Designing a nanobody against a LuxR family regulator

The target is a LuxR family transcriptional regulator from an unclassified Bradyrhizobium, and the chain used here may be only one domain of it. LuxR family proteins are bacterial regulators of gene expression. Every structure and every binding effect discussed here is computed from models; nothing has been measured at the bench.

Target sequence: MYASGQVARVEVERAVTAPASLRVLVIDDDESVGAAIKVFLARRRCRTELASGAYAGIQALGLSDFDIVLVDLFMTGMSGLDAIAYIRQRSAVPIIAMSGFRLRSSLEPIDYLGTAMQRGASSCIRKPFSSRQLIEAIDLSLGSGVHSGVSLR

What does the site offer? One side is helical, with Y55, I58, D82, A85, Y86 and Q89. The other is made of loops: F74 to S79, then R102, R104 and S105 to E108. The surface is largely greasy and aromatic, with an acidic residue at D82 and basic ones at R102 and R104.

The binder is a nanobody, numbered sequentially along its chain rather than by an antibody scheme.

Starting binder sequence: QVQLVESGGGLVQAGGSLRLSCAASRRIDDGYTIAWFRQAPGKEREFVAKIIIPLDFPTYGDSVKGRFTISRDNAEYLVYLQMDSLKPEDTAVYYCAALDPRSYYFDLDDFHYWGQGTQVTVSS

The predicted pose of the binder on its target:
Amino acid sequence: MYASGQVARVEVERAVTAPASLRVLVIDDDESVGAAIKVFLARRRCRTELASGAYAGIQALGLSDFDIVLVDLFMTGMSGLDAIAYIRQRSAVPIIAMSGFRLRSSLEPIDYLGTAMQRGASSCIRKPFSSRQLIEAIDLSLGSGVHSGVSLR
Amino acid sequence: QVQLVESGGGLVQAGGSLRLSCAASRRIDDGYTIAWFRQAPGKEREFVAKIIIPLDFPTYGDSVKGRFTISRDNAEYLVYLQMDSLKPEDTAVYYCAALDPRSYYFDLDDFHYWGQGTQVTVSS
């Protein structure tokens, strides 16, 4: 039983095999979404850190290594598309782009997820998503480099 | 409220260069994005380049990538657009714009502060 002390670390649920803890960064300015993801991933042997916007997330990446980054595309200040491009120029870390549900009242039809892939995302997921959909997206992103200790089926 | 003033426009021959400047009426706080747009007669406004402050992170529209460079001068609240290898198709009014850091950014309508524009004319 490990408690790493205080901030941003969560003891994850034990996996089926001899697992290494998966370090996950979630960049999303919606605190309720970040909290839900953290709960989902705690049950799957992940240590999840939340960043409440692109700048906080980029700062966290400069301070620690992560196995995967989840980036919301629709944030204030700096868009997730710009954050993905910035991160990819500096790191090969797998990035999952998260798209929110959005009414297109003033925007042209834009393939936000396709654009995220062009900017360096490893995979995409649409909100709202289930815990299973999130795990599948993580597995896909890690599966091209396969991290068997945390993969779920 | 921020006011933006463009300068440096003019007439130039194809293959030439110009540098545009965007001056802000006051300090641009952390989190602002400054962008250049252009509009040719009868056409929609087109994204040219932007720089995300304080990351000093530029991005470019496809039509200008490799020919234009956006930069800033930290001491003077100035943003520059260096335009090289100019083509007649680059002829337009160029606008400087600023994105409020509290706004989502995926649309031209997200930019709340706009300059008056400066004319760039590239002769063949």

How does it sit in the model? From CDR2, K50 forms a salt bridge with the target's D82, while I52, P54, L55 and F57 pack against the helical side and M78. From CDR3, P101 and S103 pair backbone to backbone with the target's G77, and Y104 and F106 pack around F74. This is the first current lead.

1. Can a CDR2 leucine become aromatic while a CDR3 tyrosine becomes a small polar residue? The mutations are L55F and Y104N. In the current lead, L55 packs on the target's Y55, M78 and Y86, and Y104 packs on F74, M75 and T76. Together, the changes are predicted to destabilize the complex, so the lead stays as it is. The model settles on no reliable pose, so there are no new contacts to read. One plausible reason is that asparagine lacks the ring that Y104 lays against a greasy stretch, but the pair can't be separated.

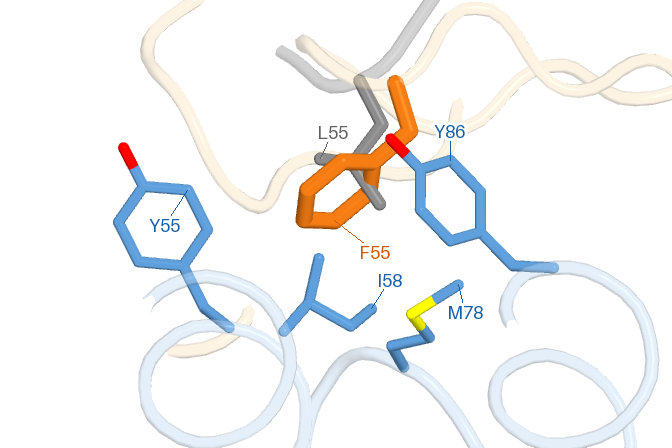
Close-up of L55F, with the old side chain gray, the new one orange and the target's Y55, I58, M78 and Y86 blue. Only one of the repeated predictions is pictured each time, with dashes for its possible hydrogen bonds; the description keeps to bonds found in a majority of the models.

2. What if the CDR2 isoleucine at 52 gives way to a large aromatic? The mutation is I52Y, alone. I52 packs on the target's M78 and D82. The calculation favors the change, and Y52 is carried forward in a new current lead. Y52 keeps M78 but not the packing on D82, while its neighbors gain: L55 now reaches I58 and F57 reaches M78. The likely reason is that a broad aromatic side chain suits the greasy surface around M78 better than a smaller aliphatic one.

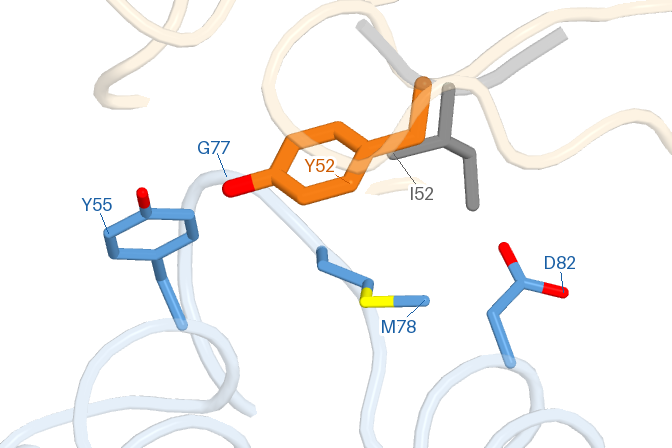
Close-up of I52Y, with the target's Y55, G77, M78 and D82.

3. How much rests on the new tyrosine, and on its CDR3 counterpart? This trial combines Y52I, which restores the earlier residue, with Y104D. Y52 packs on the target's M78; Y104 packs on F74, M75 and R104. Predicted affinity decreases sharply, and the current lead is unchanged. No dependable pose emerges. Losing two aromatic side chains at once probably costs much of the packing, though how the damage divides between them is unknown.

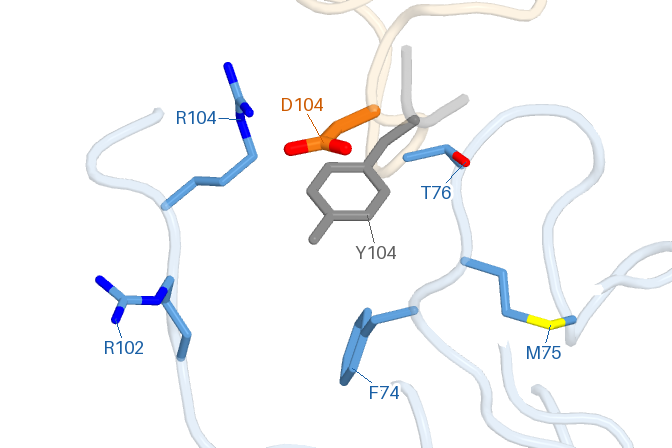
Close-up of Y104D, with the target's F74, M75, T76, R102 and R104.

4. Could greasy but non-aromatic side chains do the same work? The mutations are F57M in CDR2 and Y104V in CDR3. F57 packs on the target's M78, D82, A85 and Y86, and Y104 on F74, M75 and R104. The calculation disfavors the pair, and neither is kept. The binder shifts in the model. M57 loses A85, and V104 trades R104 for T76. T33 gains a hydrogen bond to the backbone of G77, Y52 packs on G77 and Y105 on F74, but L55 loses M78 and Y86, and P101 loses its backbone pairing with G77. Greasiness without a ring seems to be a poor substitute here, though the trial can't say at which position.

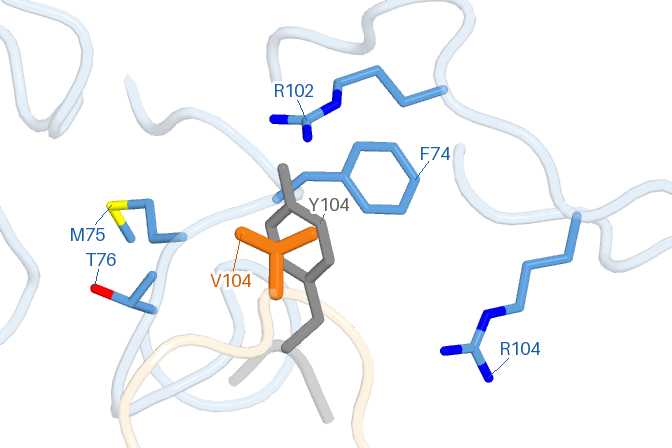
Close-up of Y104V, with the target's F74, M75, T76, R102 and R104.

5. Does the helical side accept polar or charged residues from CDR2? The mutations are L55H and F57K. L55 packs on the target's Y55, I58, M78 and Y86, and F57 on M78, D82, A85 and Y86. The pair is predicted to be severely damaging, and the current lead stands. The model offers no trustworthy pose. Although K57 could in principle attract D82, the probable cost is placing polar groups where greasy ones were packed; which mutation costs more is open.

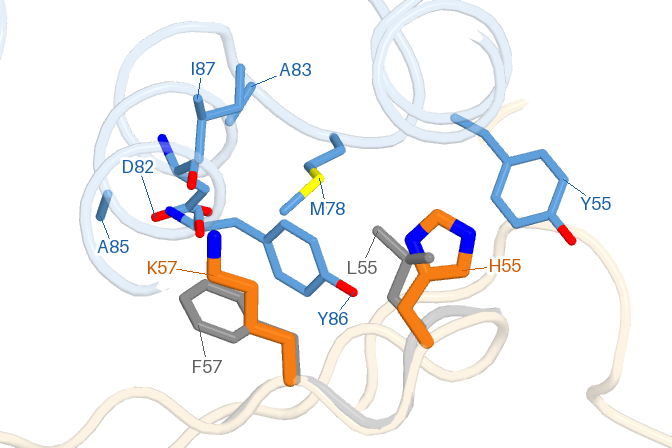
Close-up of L55H and F57K, the variant laid onto the earlier design's pose, with the target's Y55, M78, D82, A83, A85, Y86 and I87.

6. What happens if position 52 shrinks while position 103 grows? The mutations are Y52S in CDR2 and S103Q in CDR3. Y52 packs on the target's M78, and S103 lies lightly against M75, T76 and G77. Together they are predicted to destabilize the complex by a wide margin, and both are dropped. Again no pose is clear enough to interpret. Serine is too small to replace the tyrosine's packing, which may explain part of the loss, but Q103 could share the blame.

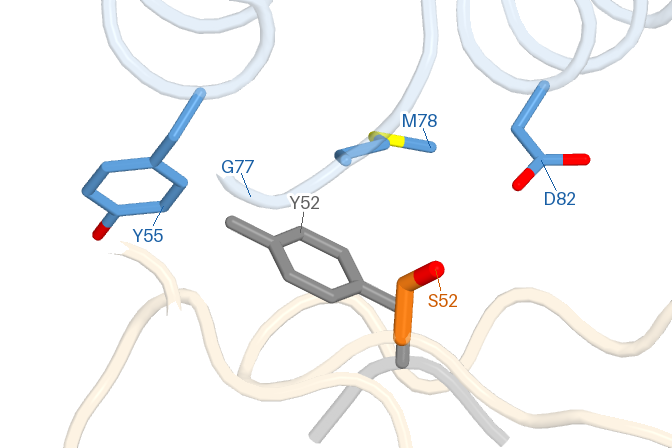
Close-up of Y52S, with the target's Y55, G77, M78 and D82.

7. Can residues at the margin of the interface be put to use? The mutations are G31R in CDR1 and Y105F in CDR3. G31 has no lasting contact with the target, and Y105 only grazes S79 and D82. Predicted affinity increases, so R31 and F105 both join the current lead. R31 makes slight contact with G77, while F105 packs on the target's F74, R102 and R104. T33 gains a hydrogen bond to the backbone of G77, and Y52 and F106 pack on G77; P101 loses its backbone pairing there, and F106 its packing on F74. Phenylalanine, lacking tyrosine's hydroxyl, may pack more readily against F74, but the trial doesn't isolate its share from that of R31.

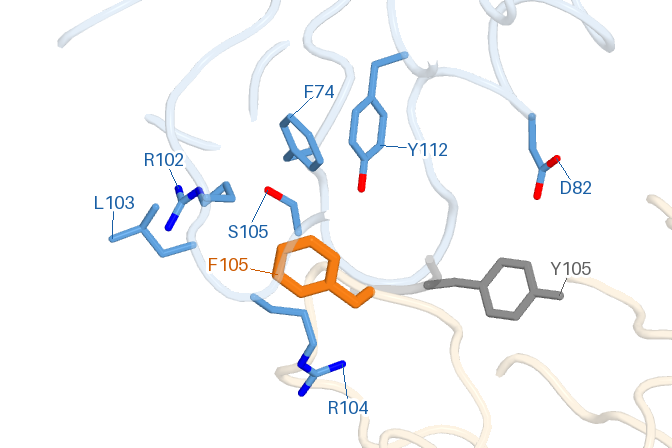
Close-up of Y105F, with the target's F74, D82, R102, L103, R104, S105 and Y112.

8. Does it matter which positive residue sits at binder position 102? The mutation is R102K, in CDR3. The binder's R102 makes only glancing contact with the target's T76. The calculation sees essentially no difference, and the current lead keeps its arginine. K102 grazes T76 just as before. Charge is preserved and little contact is at stake, which probably explains the even result.

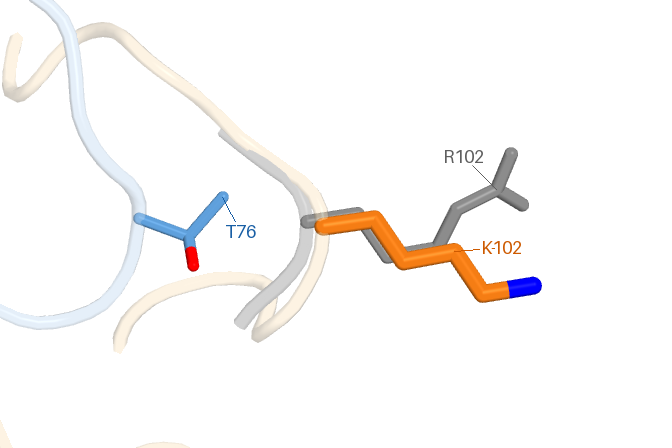
Close-up of R102K in the binder, with the target's T76.

9. What does Y104 contribute on its own? The mutation is Y104P, with nothing else altered. Y104 packs on the target's F74, M75, T76 and R102. This single change is predicted to be heavily damaging, and the current lead is retained. P104 merely grazes T76. Nearby, F105 loses F74 and F106 loses G77 and M78, while F57 gains only Q89. Here the loss belongs to one position, and the likeliest reason is that proline is too small, and lacks the ring, to cover what tyrosine covers.

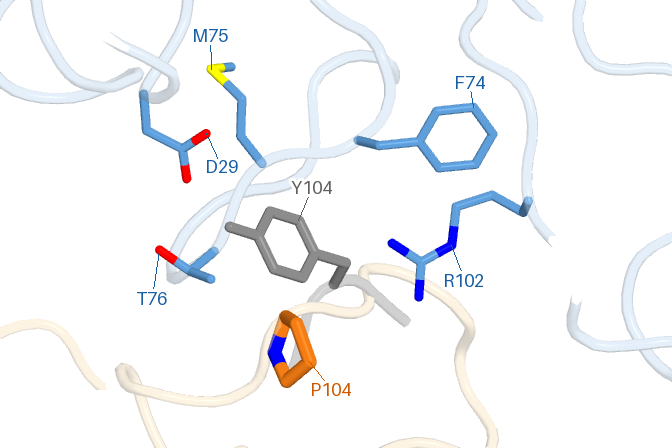
Close-up of Y104P, with the target's D29, F74, M75, T76 and R102.

10. How do an acidic residue in CDR2 and a smaller one in CDR3 fare together? The mutations are P54E and S103A. P54 packs on the target's Y55, and S103 lies lightly against M75, T76 and G77. The pair is predicted to be advantageous, and E54 and A103 enter the current lead. The pose shifts. E54 still packs on Y55, and A103 pairs backbone to backbone with G77. F37 now packs on L107, and Y52 both packs on D82 and hydrogen-bonds to it. In exchange, Y52 loses G77, Y104 loses the target's R102 and F105 loses F74. Alanine's small size may help the loop lie close to G77; the contacts don't show what the new charge at 54 adds.

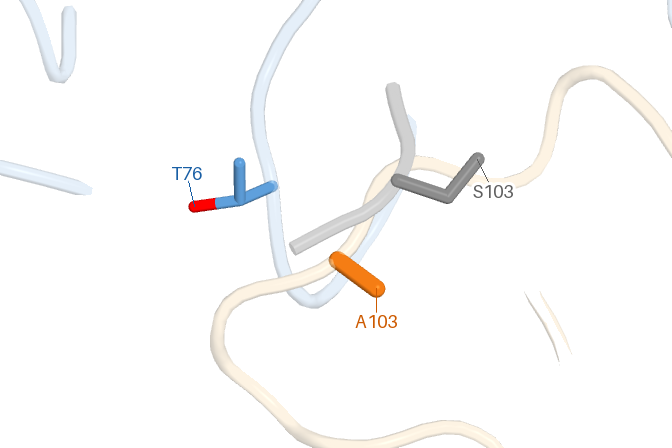
Close-up of S103A, with the target's T76.

11. Does binder position 102 behave differently in the shifted pose? R102K is tried again, now on the updated lead. The binder's R102 still just brushes the target's T76. The mutation is tolerated, with no meaningful predicted gain or loss, and arginine stays. K102 makes the same faint contact. As before, swapping one positive side chain for another at the edge of the interface seems to change little.

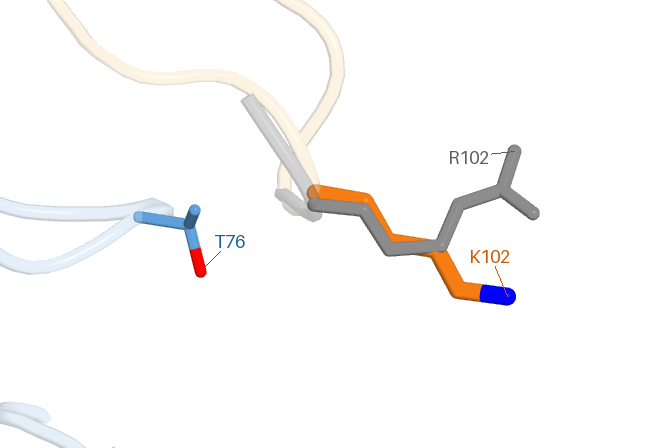
Close-up of R102K in the binder, with the target's T76.

12. With D82 so near, would a positive charge serve better than an aromatic at position 52? The mutation is Y52R, alone. Y52 packs on the target's M78 and D82 and hydrogen-bonds to D82. The calculation strongly disfavors arginine, and Y52 remains in the current lead. The model gives no pose worth reading. Opposite charge evidently doesn't make up for the missing tyrosine, probably because the aromatic packing on M78 goes with it.

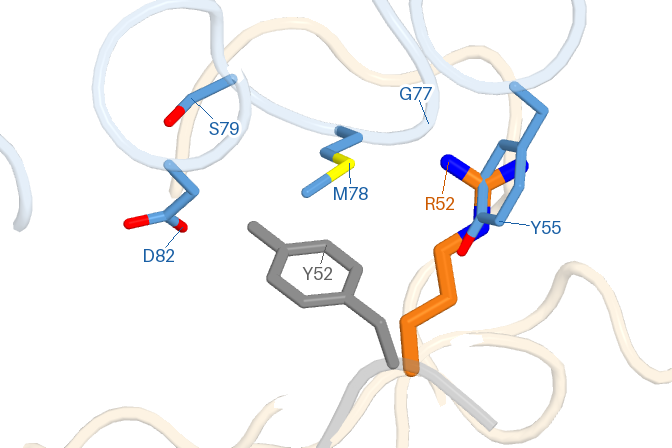
Close-up of Y52R, the variant laid onto the earlier design's pose, with the target's Y55, G77, M78, S79 and D82.

13. What if CDR2 and the far end of CDR3 change together? The mutations are Y52I and F106D. Y52 has the contacts just described. F106 packs on the target's F74, R102, S105 and E108, and its backbone hydrogen-bonds to S105 and pairs with the backbones of S106 and L107. Predicted affinity falls steeply, and the current lead holds. No pose can be relied on. Aspartate replaces a large greasy ring with a small charged group, a likely handicap, but the return to I52 contributes an unknown share.

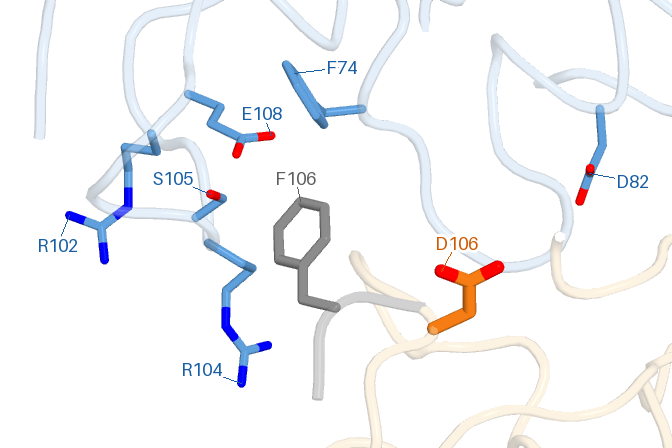
Close-up of F106D, with the target's F74, D82, R102, R104, S105 and E108.

14. Is there room for more bulk at 103, and for a hydroxyl at 106? The mutations are A103L and F106Y. A103 pairs backbone to backbone with the target's G77, and F106 has the broad set of contacts just listed. The pair is predicted to destabilize the complex severely, and neither is adopted. The pose moves, and neither L103 nor Y106 keeps a steady contact. F37 loses L107, P101 loses its pairing with G77 and Y104 loses F74, while F105 gains only T76. Leucine's extra bulk may disturb the close approach to G77, but the role of Y106 can't be separated.

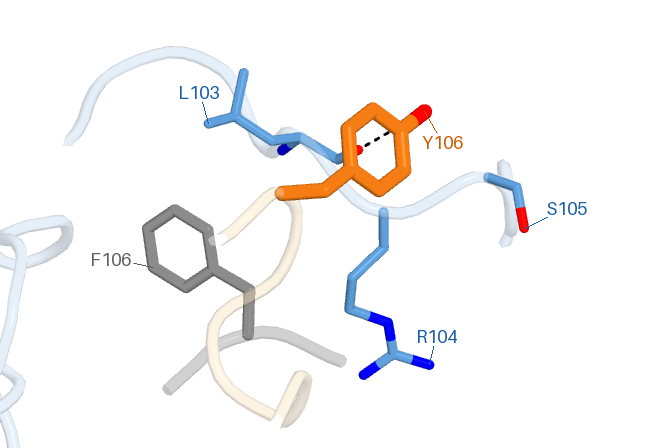
Close-up of F106Y, the old binder laid onto the new pose, with the target's L103, R104 and S105.

15. Does F105 still matter now that its surroundings have changed? The mutations are T59P, late in CDR2, and F105Y. T59 only skims the target's D82, and F105 packs on L107. Together they are predicted to be strongly damaging, and the current lead keeps T59 and F105. P59 skims D82 as before, but Y105 makes only faint contact with G77, M78 and S79. F37 loses L107, and F106 loses both its packing on S105 and its backbone hydrogen bond there. The more polar tyrosine may suit the greasy L107 less well, though P59 could also be at fault.

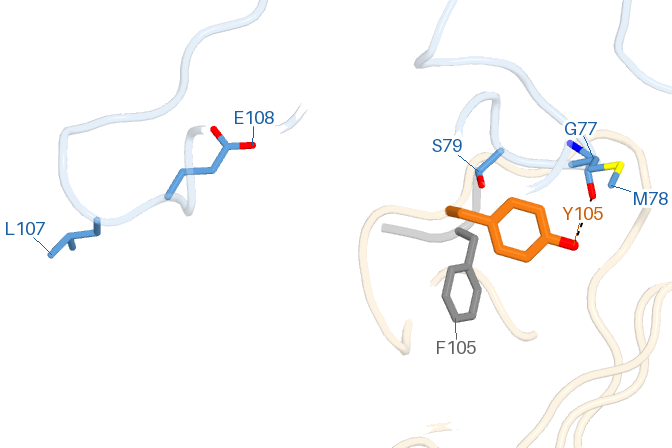
Close-up of F105Y, with the target's G77, M78, S79, L107 and E108.

The overall best is therefore the lead formed in trial 10. It carries G31R, I52Y, P54E, S103A and Y105F, and is predicted to bind far better than the starting design.

Final binder sequence: QVQLVESGGGLVQAGGSLRLSCAASRRIDDRYTIAWFRQAPGKEREFVAKIYIELDFPTYGDSVKGRFTISRDNAEYLVYLQMDSLKPEDTAVYYCAALDPRAYFFDLDDFHYWGQGTQVTVSS

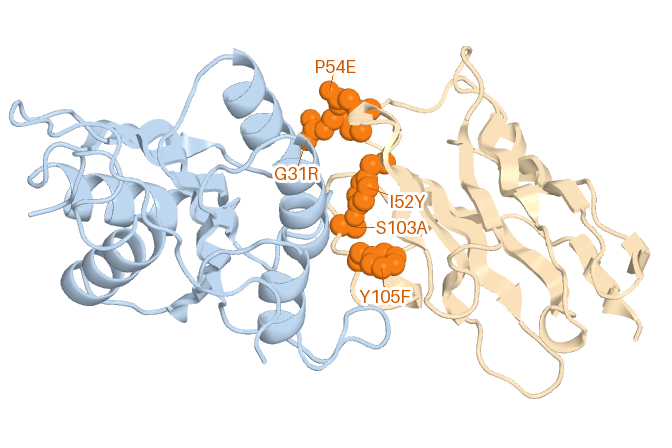
The whole final complex, with the target pale blue, the binder pale orange and the side chains that differ from the start as orange spheres.

What, then, does this target want from a binder? The predictions favor aromatic side chains at two anchor positions. At 52, tyrosine beats isoleucine and arginine in trials that isolate it, and the losses with serine and with a return to isoleucine, each alongside another mutation, agree. At 104, tyrosine is far better than proline on its own, and asparagine, aspartate and valine all appear in losing pairs.

The helical side seems to want greasy packing from L55 and F57. Every replacement tried there loses, but always in company, so the lesson is softer. F106 likewise looks best kept as phenylalanine, and F105 is preferred to tyrosine in both directions, again only in pairs. Position 103, beside the target's G77, appears to favor a small residue: alanine is in a winning pair, glutamine and leucine in losing ones.

Some positions ask for less. Binder position 102 accepts arginine or lysine equally. R31 and E54 come with gains, but their own worth is unproven. K50's salt bridge with D82, and D107's hydrogen bonds to S106, are present in the final model but were never tested, so keeping them is simply prudent. What the predictions advise against is giving up the aromatic at 52 or 104, and, more tentatively, putting polar or charged groups at 55, 57 or 106, or bulk at 103.